Shaping a nanobody against YaaA

The starting design is a 119-residue nanobody that sits against the S4 domain-containing protein YaaA, using all three CDR loops and part of its framework.

Target sequence: MKPISIHTDYITLGQFLKLADCISTGGQAKSFLQDTPITVNGEPENRRGKKLIPGDNIRVQGCGEFQIVRE

Starting nanobody: EVQLVESGGGVVQPGGSLRLSCAASGFSIRNAIMYWYRQAAGIERELIASINTDGIHRYVDSVKGRFTISRDNSENTMYLQMNSLRAEDTGLYYCATVYDSETDSRVVWGQGTLVTVSS

Structure prediction before any mutation:
């Protein structure tokens, strides 16, 4: 499980995917979310605007497992 | 009302087979990633298989080669064919999806169907 540090109160799932290197550009997020199973705290998620907060656990199939932490 | 309903669970001997169904109502599965989870006693639900809108499927290693996920968009139903069942496959099986409309946005879970693998 890799920590992903944020200095804000949240980031969106779309921003997270770029930050975690699961996608190369923000423009890829919509198609990636349509094709790739993702869970947040064990529940299915694919909404680009979903807010992720410190303590959230994210699993991206084919990319890895991550936890949001506050810097 | 947006709903998922699982069926097809039961008691089966090791090495046996079951086919689970997940019938959707209130929305079309055509444009949804569909998921199967299972929950053994005392642990959190775990994702075991998924199928995207193009029919591309993925499995966790513990079920790969034994389980087959599929979808039938015309019947608005997803399936899980489970072969070569083992005692460790015992658990409650749930289907799930993300439902996202302009007025309603949530994860939808079925009630679960129980699979028991015992001699």
């Amino acid at each position: 499980m890799k920590p992903i540090s944020i200095h804000t109160d949240y980031i969106t799932l779309g921003q997270f995917l770029k930050l975690a290197d699961c996608i190369s550009t923000g423009g890829q997020a919509k198609s990636f979310l349509q094709d790739t199973p993702i869970t947040v705290n064990g529940e299915p998620e694919n909404r680009r605007g979903k807010k992720l907060i410190p303590g959230d656990n994210i699993r991206v199939q084919g990319c890895g497992e991550f936890q949001i932490v506050r810097e | 009302e947006v709903q998922l309903v699982e069926s097809g669970g039961g008691v089966v001997q090791p090495g046996g087979s079951l086919r689970l169904s997940c019938a959707a109502s209130g929305f079309s599965i055509r444009n949804a990633i569909m998921y199967w989870y299972r929950q053994a006693a005392g642990i959190e639900r775990e994702l075991i298989a998924s199928i995207n809108t193009d029919g591309i499927h993925r499995y966790v290693d513990s079920v790969k080669g034994r389980f087959t996920i599929s979808r039938d968009n015309s019947e608005n139903t997803m399936y899980l064919q489970m072969n070569s069942l083992r005692a460790e496959d015992t658990g409650l099986y749930y289907c799930a999806t993300v439902y996202d409309s302009e007025t309603d946005s949530r994860v939808v879970w079925g009630q679960g169907t129980l699979v028991t693998v015992s001699s």

None of these nanobodies has been made or assayed, so every structure and binding effect is a prediction. Numbering runs sequentially along each chain and follows no antibody scheme.

At one end of the site, binder Ile33 rests on target Gln34, and binder Arg58 hydrogen-bonds to the backbone of target Asp35. In the middle, the binder's Tyr35, Tyr37, Val98, Val107 and Trp109 gather around Pro44, in a target loop. Farther along that loop, Arg47 meets the binder's Val98, Asp100 and Ser105.

Q: Binder Val107, in CDR3, lies against target Pro44. What does V107W do?

A: The variant is predicted to bind much more weakly than the start. It has no reliable pose, but tryptophan is probably too large for a space shared with several other side chains.

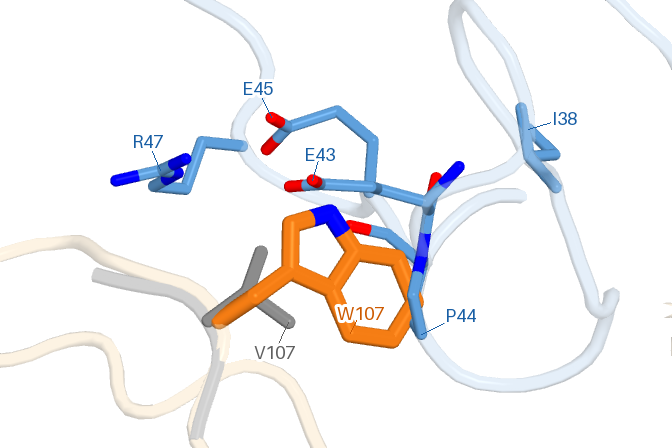
V107W laid onto the earlier design's pose, with the old side chain gray, the new one orange and target residues, including Glu43, Pro44 and Arg47, blue. In every panel, a dashed line is a polar contact in that particular model; the text counts only contacts that most of the models share.

Q: Binder Ser105, also in CDR3, hydrogen-bonds to target Arg47. How does S105Q fare?

A: It is expected to be a weaker binder than the start, and its placement is uncertain. Glutamine can form hydrogen bonds too, but its length may carry the polar group past the spot where serine meets the arginine.

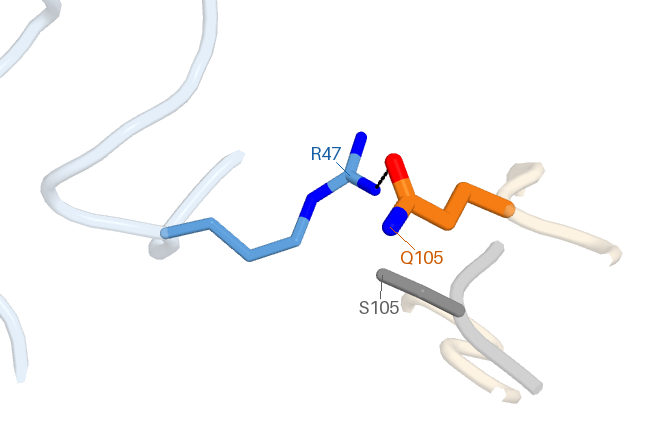
S105Q beside target Arg47.

Q: What if V107R puts a long, charged side chain where the binder's valine touches target Pro44?

A: Predicted binding is far weaker than for the start. No dependable pose emerges. Although the target's Glu43 and Glu45 flank the proline, the position itself seems to suit a compact nonpolar group.

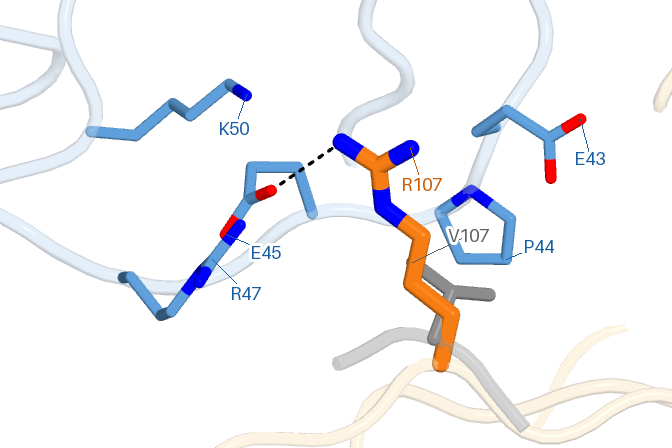
V107R with target Glu43, Pro44, Glu45, Arg47 and Lys50.

Q: Binder Arg106, in CDR3, only grazes target Arg47. What follows when R106Q removes its charge?

A: This variant is predicted to bind much more weakly than the start and cannot be placed with confidence. So slight a contact does not explain the loss. Perhaps the binder's arginine helps hold CDR3 in shape.

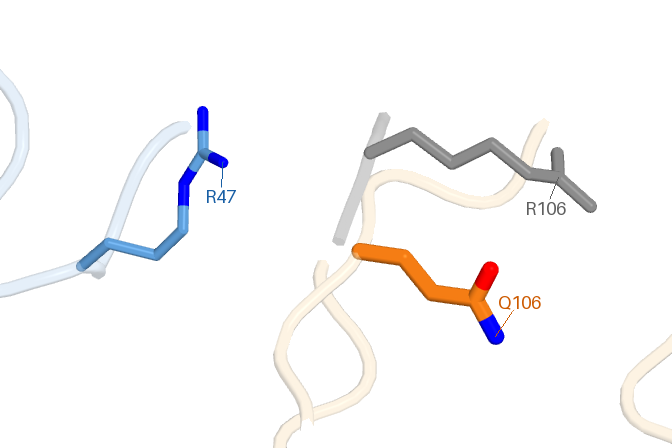
R106Q near target Arg47.

Q: V107L keeps the binder's side chain at target Pro44 nonpolar and adds one carbon. How does it compare with the start?

A: A weaker binder is expected, though the loss is smaller than with tryptophan or arginine. The pose is again unclear. Shape seems to matter here as well as hydrophobicity.

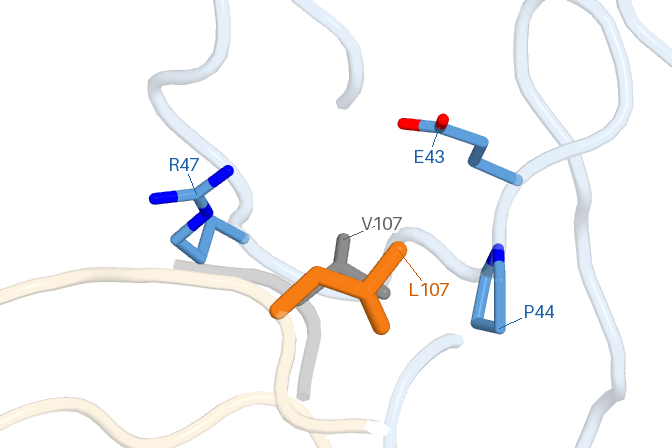
V107L with target Glu43, Pro44 and Arg47.

Q: Binder Asn52, in CDR2, brushes the target's Gln34 and Asp35 at the end of a helix. What comes of N52T?

A: The variant is predicted to bind more tightly and becomes the best design so far. Thr52 settles against target Asp35 and Pro37, and binder Ile33 gains contact with target Asp35, Thr36 and Pro37. Binder Arg58 gives up its hydrogen bond to the target backbone. The short, branched threonine probably lets the surfaces fit more closely, outweighing that loss.

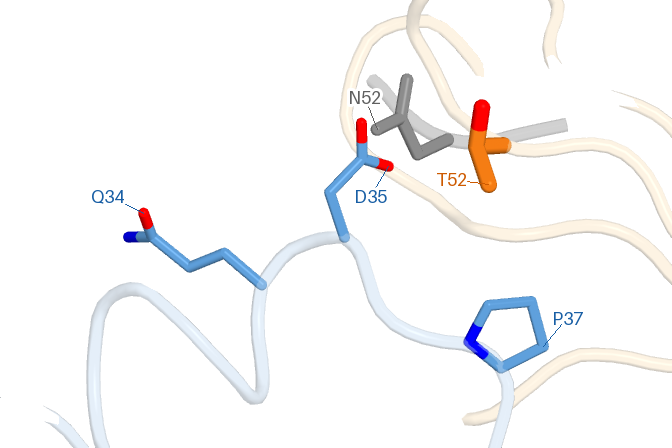
N52T with target Gln34, Asp35 and Pro37.

Q: With N52T carried forward, binder Arg58 in CDR2 leans on target Gln61. What does R58S change?

A: Predicted binding stays about the same, and the mutation is set aside. Serine keeps the contact and adds a hydrogen bond to Gln61, which may just compensate for the loss of the longer side chain.

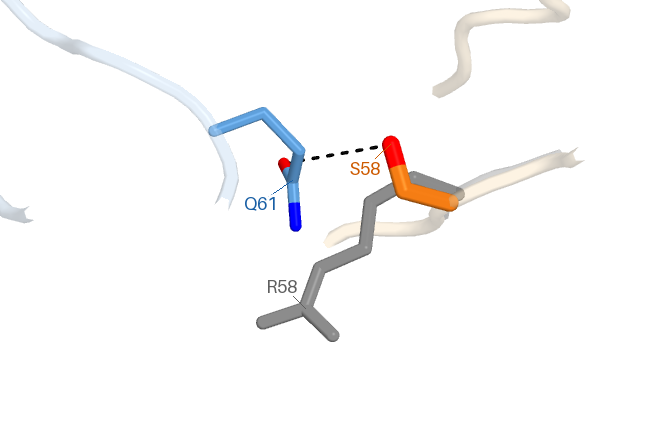
R58S beside target Gln61.

Q: Binder Asp54, in CDR2, sits near the like charge of target Asp35, while binder Asp100, in CDR3, lies against target Arg47. What do D54G and D100E do together?

A: The pair is expected to bind about as well as the best design so far, and neither is kept. Gly54 scarcely reaches target Asp35, and Glu100 only skims target Asn46 and Arg47. Relief from repulsion may be offset by looser packing, but the effects cannot be separated.

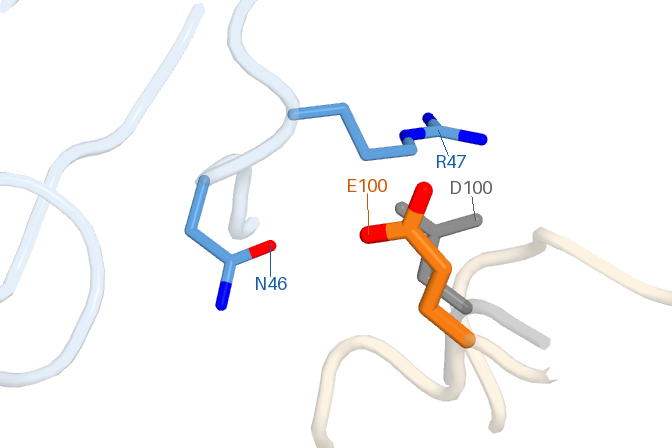
D100E with target Asn46 and Arg47.

Q: What if D54K alone reverses the binder's charge next to target Asp35?

A: Tighter binding is predicted, so D54K joins N52T in the best design so far. Lys54 makes only glancing contact with the aspartate. The likely benefit is electrostatic, since replacing repulsion with attraction needs no close packing.

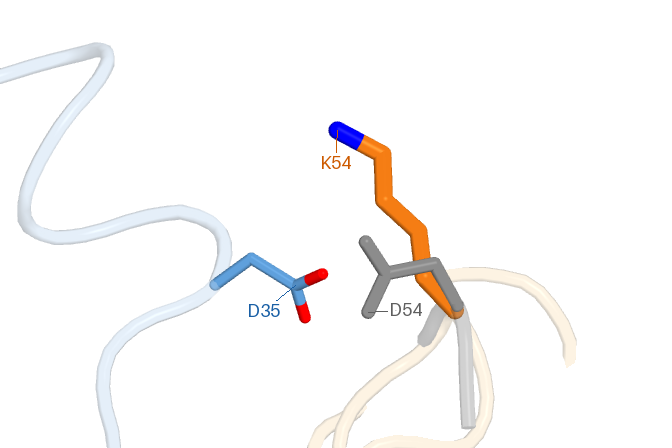
D54K near target Asp35.

Q: Binder Val98, in CDR3, lies along the target loop from Pro44 to Arg47. How does V98H fare?

A: It is predicted to bind more weakly than the best design so far. Histidine keeps those contacts and hydrogen-bonds to target Asn46, as does binder Asp100, while binder Ser50 gains a bond to target Gln61. However, the binder's Ser105 and Asp100 lose their hold on target Arg47, which appears to be worth more than the new bonds.

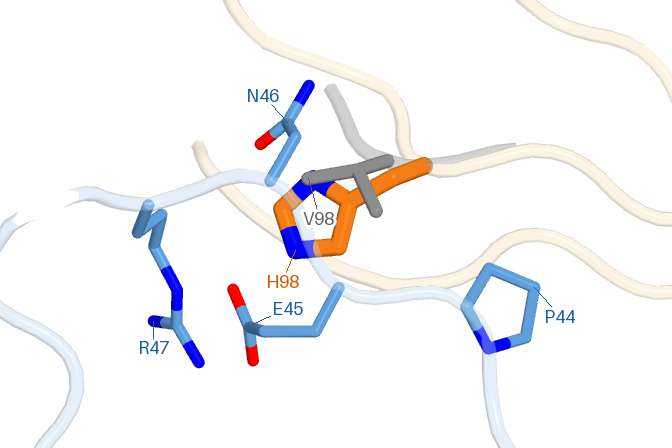
V98H with target Pro44, Glu45, Asn46 and Arg47.

Q: Binder Asn31, in CDR1, has no lasting contact with the target. What is the effect of N31D?

A: Expected binding is essentially unchanged, and Asn31 stays. Aspartate makes no steady contact either, so its charge is probably too remote to matter.

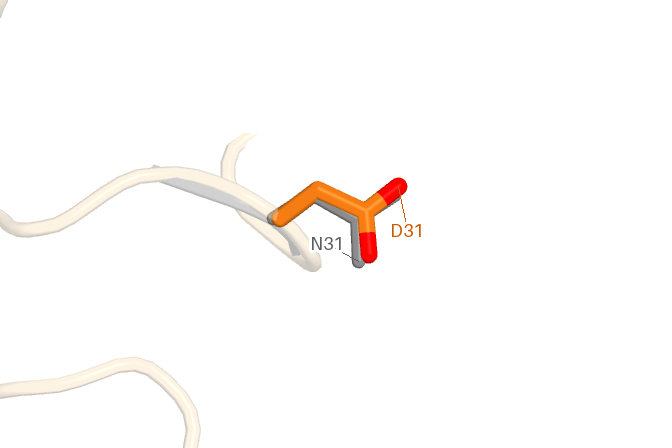
N31D, with no target residue close enough to be drawn.

Q: Binder Ala32, in CDR1, also lacks a steady contact, and binder Arg58 still touches target Gln61. What happens with A32K and R58S together?

A: This variant is expected to be a stronger binder, and both mutations enter the best design so far. Lys32 finds no steady partner, and Ser58 hardly reaches Gln61, so the contacts leave the gain unexplained. R58S alone was neutral in an earlier design, which hints at a role for the lysine, but A32K has not been tried by itself.

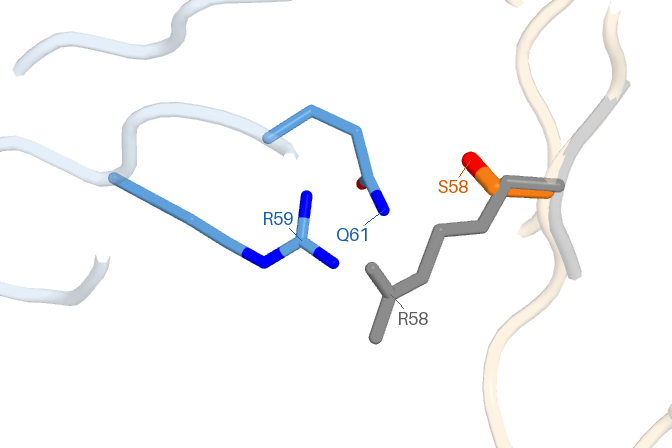
R58S with target Arg59 and Gln61.

Q: In the binder's CDR2, Ser50 touches target Pro37, and Thr53 rests on target Asp35, hydrogen-bonding to it through both backbone and side chain. What do S50W and T53L do?

A: Together they are predicted to bind more weakly than the best design so far. Trp50 spreads over target Pro37, Arg59 and Gln61 and bonds to Gln61, while Leu53 shifts to target Gln34. Losing the bonds to Asp35 is a plausible cost, though either mutation could be responsible.

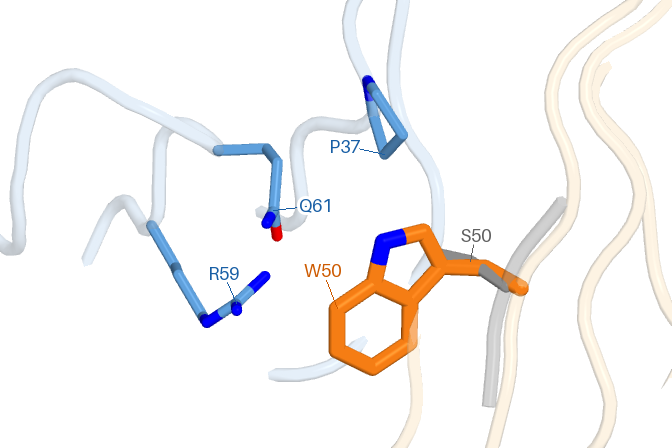
S50W with target Pro37, Arg59 and Gln61.

Q: Binder Thr52 sits on target Asp35 and Pro37, and binder Asp100 on target Arg47. How do T52S and D100E fare as a pair?

A: The prediction is a weaker binder than the best design so far. Glu100 still meets Arg47, but Ser52 leaves Pro37 and only brushes Asp35. Binder Thr53 stops packing against that aspartate, while binder Ile33 picks up target Gln34. The missing threonine methyl may loosen this patch, although D100E could share the blame.

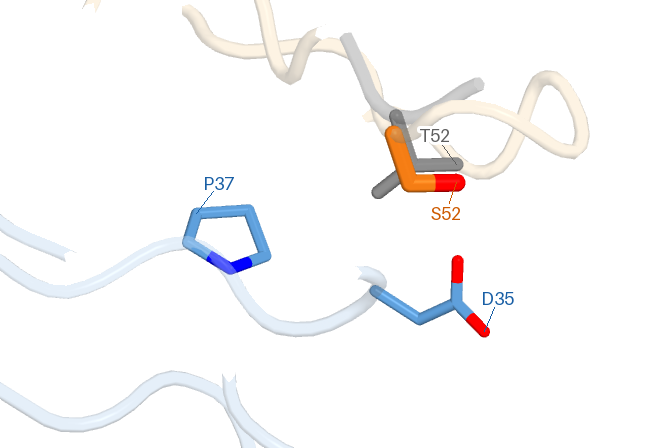
T52S with target Asp35 and Pro37.

Q: What if T52R places a positive charge where the binder's threonine meets target Asp35 and Pro37?

A: The variant is predicted to bind far more weakly than the best design so far. Arginine touches the same residues, but binder Thr53 loses its packing against Asp35. The extra bulk probably disturbs the fit more than the charge can repay.

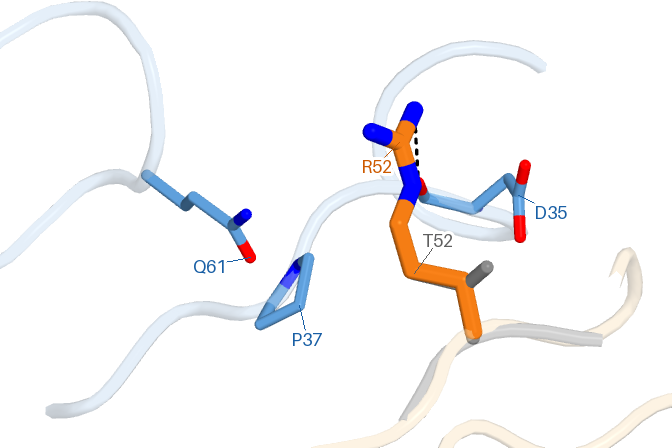
T52R with target Asp35, Pro37 and Gln61.

Q: T52W swaps that same binder threonine, beside target Asp35 and Pro37, for an aromatic side chain. What results?

A: It is expected to be a much weaker binder than the best design so far, with no trustworthy pose. Aromatic rings often stack well on proline, but this position seems to lack the room.

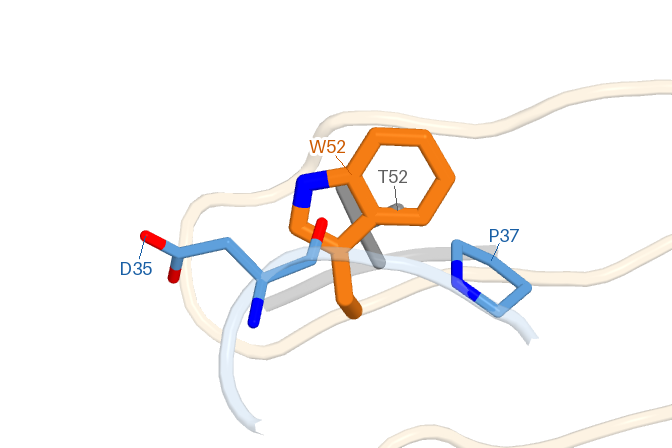
T52W with target Asp35 and Pro37.

Q: V107T keeps the shape of the binder's valine against target Pro44 but trades a methyl for a hydroxyl. How does it compare with the best design so far?

A: Weaker binding is predicted. Threonine still rests on the proline, so the likely cost is putting a polar group into a nonpolar contact.

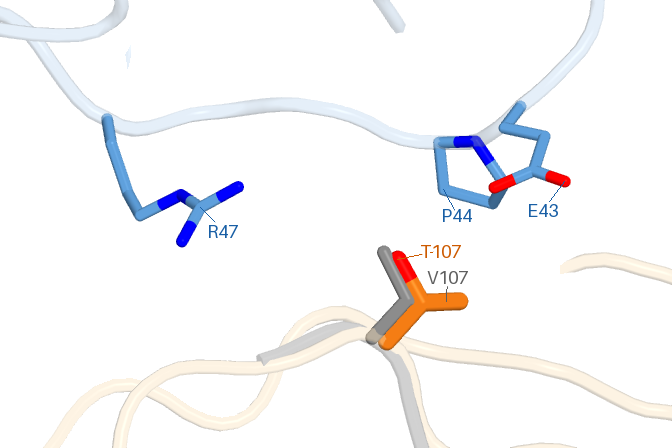
V107T with target Glu43, Pro44 and Arg47.

Q: Binder Ile33, in CDR1, covers target Asp35, Thr36 and Pro37, and binder Ser105 bonds to target Arg47 through backbone and side chain. What do I33L and S105T do together?

A: The pair is predicted to bind much more weakly than the best design so far. Leu33 keeps those contacts and adds target Gln34, but Thr105 touches Arg47 without the hydrogen bonds. The binder's Val98 and Asp100 also lose that arginine, and binder Thr53 no longer packs against target Asp35. Disruption around Arg47 is a likely cause, though neither mutation is isolated.

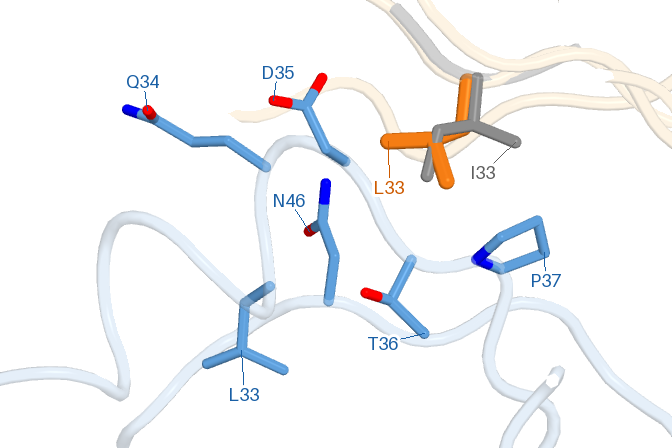
I33L with target residues including Gln34, Asp35, Thr36 and Pro37.

The best design overall carries A32K, N52T, D54K and R58S. It is predicted to bind far more tightly than the start, and its interface is modelled with confidence.

Final nanobody: EVQLVESGGGVVQPGGSLRLSCAASGFSIRNKIMYWYRQAAGIERELIASITTKGIHSYVDSVKGRFTISRDNSENTMYLQMNSLRAEDTGLYYCATVYDSETDSRVVWGQGTLVTVSS

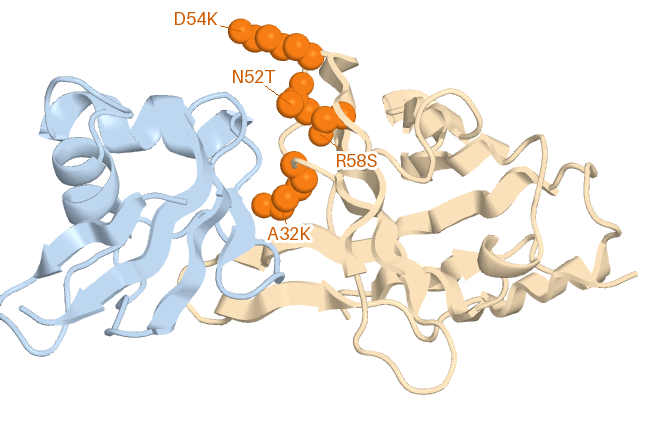
The whole final complex, with the target pale blue, the binder pale orange and the side chains that differ from the start as orange spheres.

For this target, the predictions favor a snug, largely nonpolar surround for its Pro44, built from the binder's Tyr35, Tyr37, Val98, Val107 and Trp109. The two tyrosines also hydrogen-bond to the target backbone, at Ile38 and Gly42 respectively. Valine suits binder position 107 better than the larger, charged or polar alternatives tried. Target Arg47 is best served by hydrogen bonds from binder Ser105 and packing from binder Val98 and Asp100. Binder Arg106 is worth retaining despite its slight contact.

Around target Asp35 and Pro37, the predictions favor a binder with a compact, branched threonine at 52 and a positive charge at 54, alongside the packing of Ile33 and the hydrogen bonds of Thr53. The binder's Lys32 and Ser58 are favored as a pair, for unclear reasons. The changes to avoid are bulk at binder positions 52 and 107, a negative charge facing target Asp35, and new contacts gained at the expense of the hydrogen bonds that binder Thr53 and Ser105 make to target Asp35 and Arg47.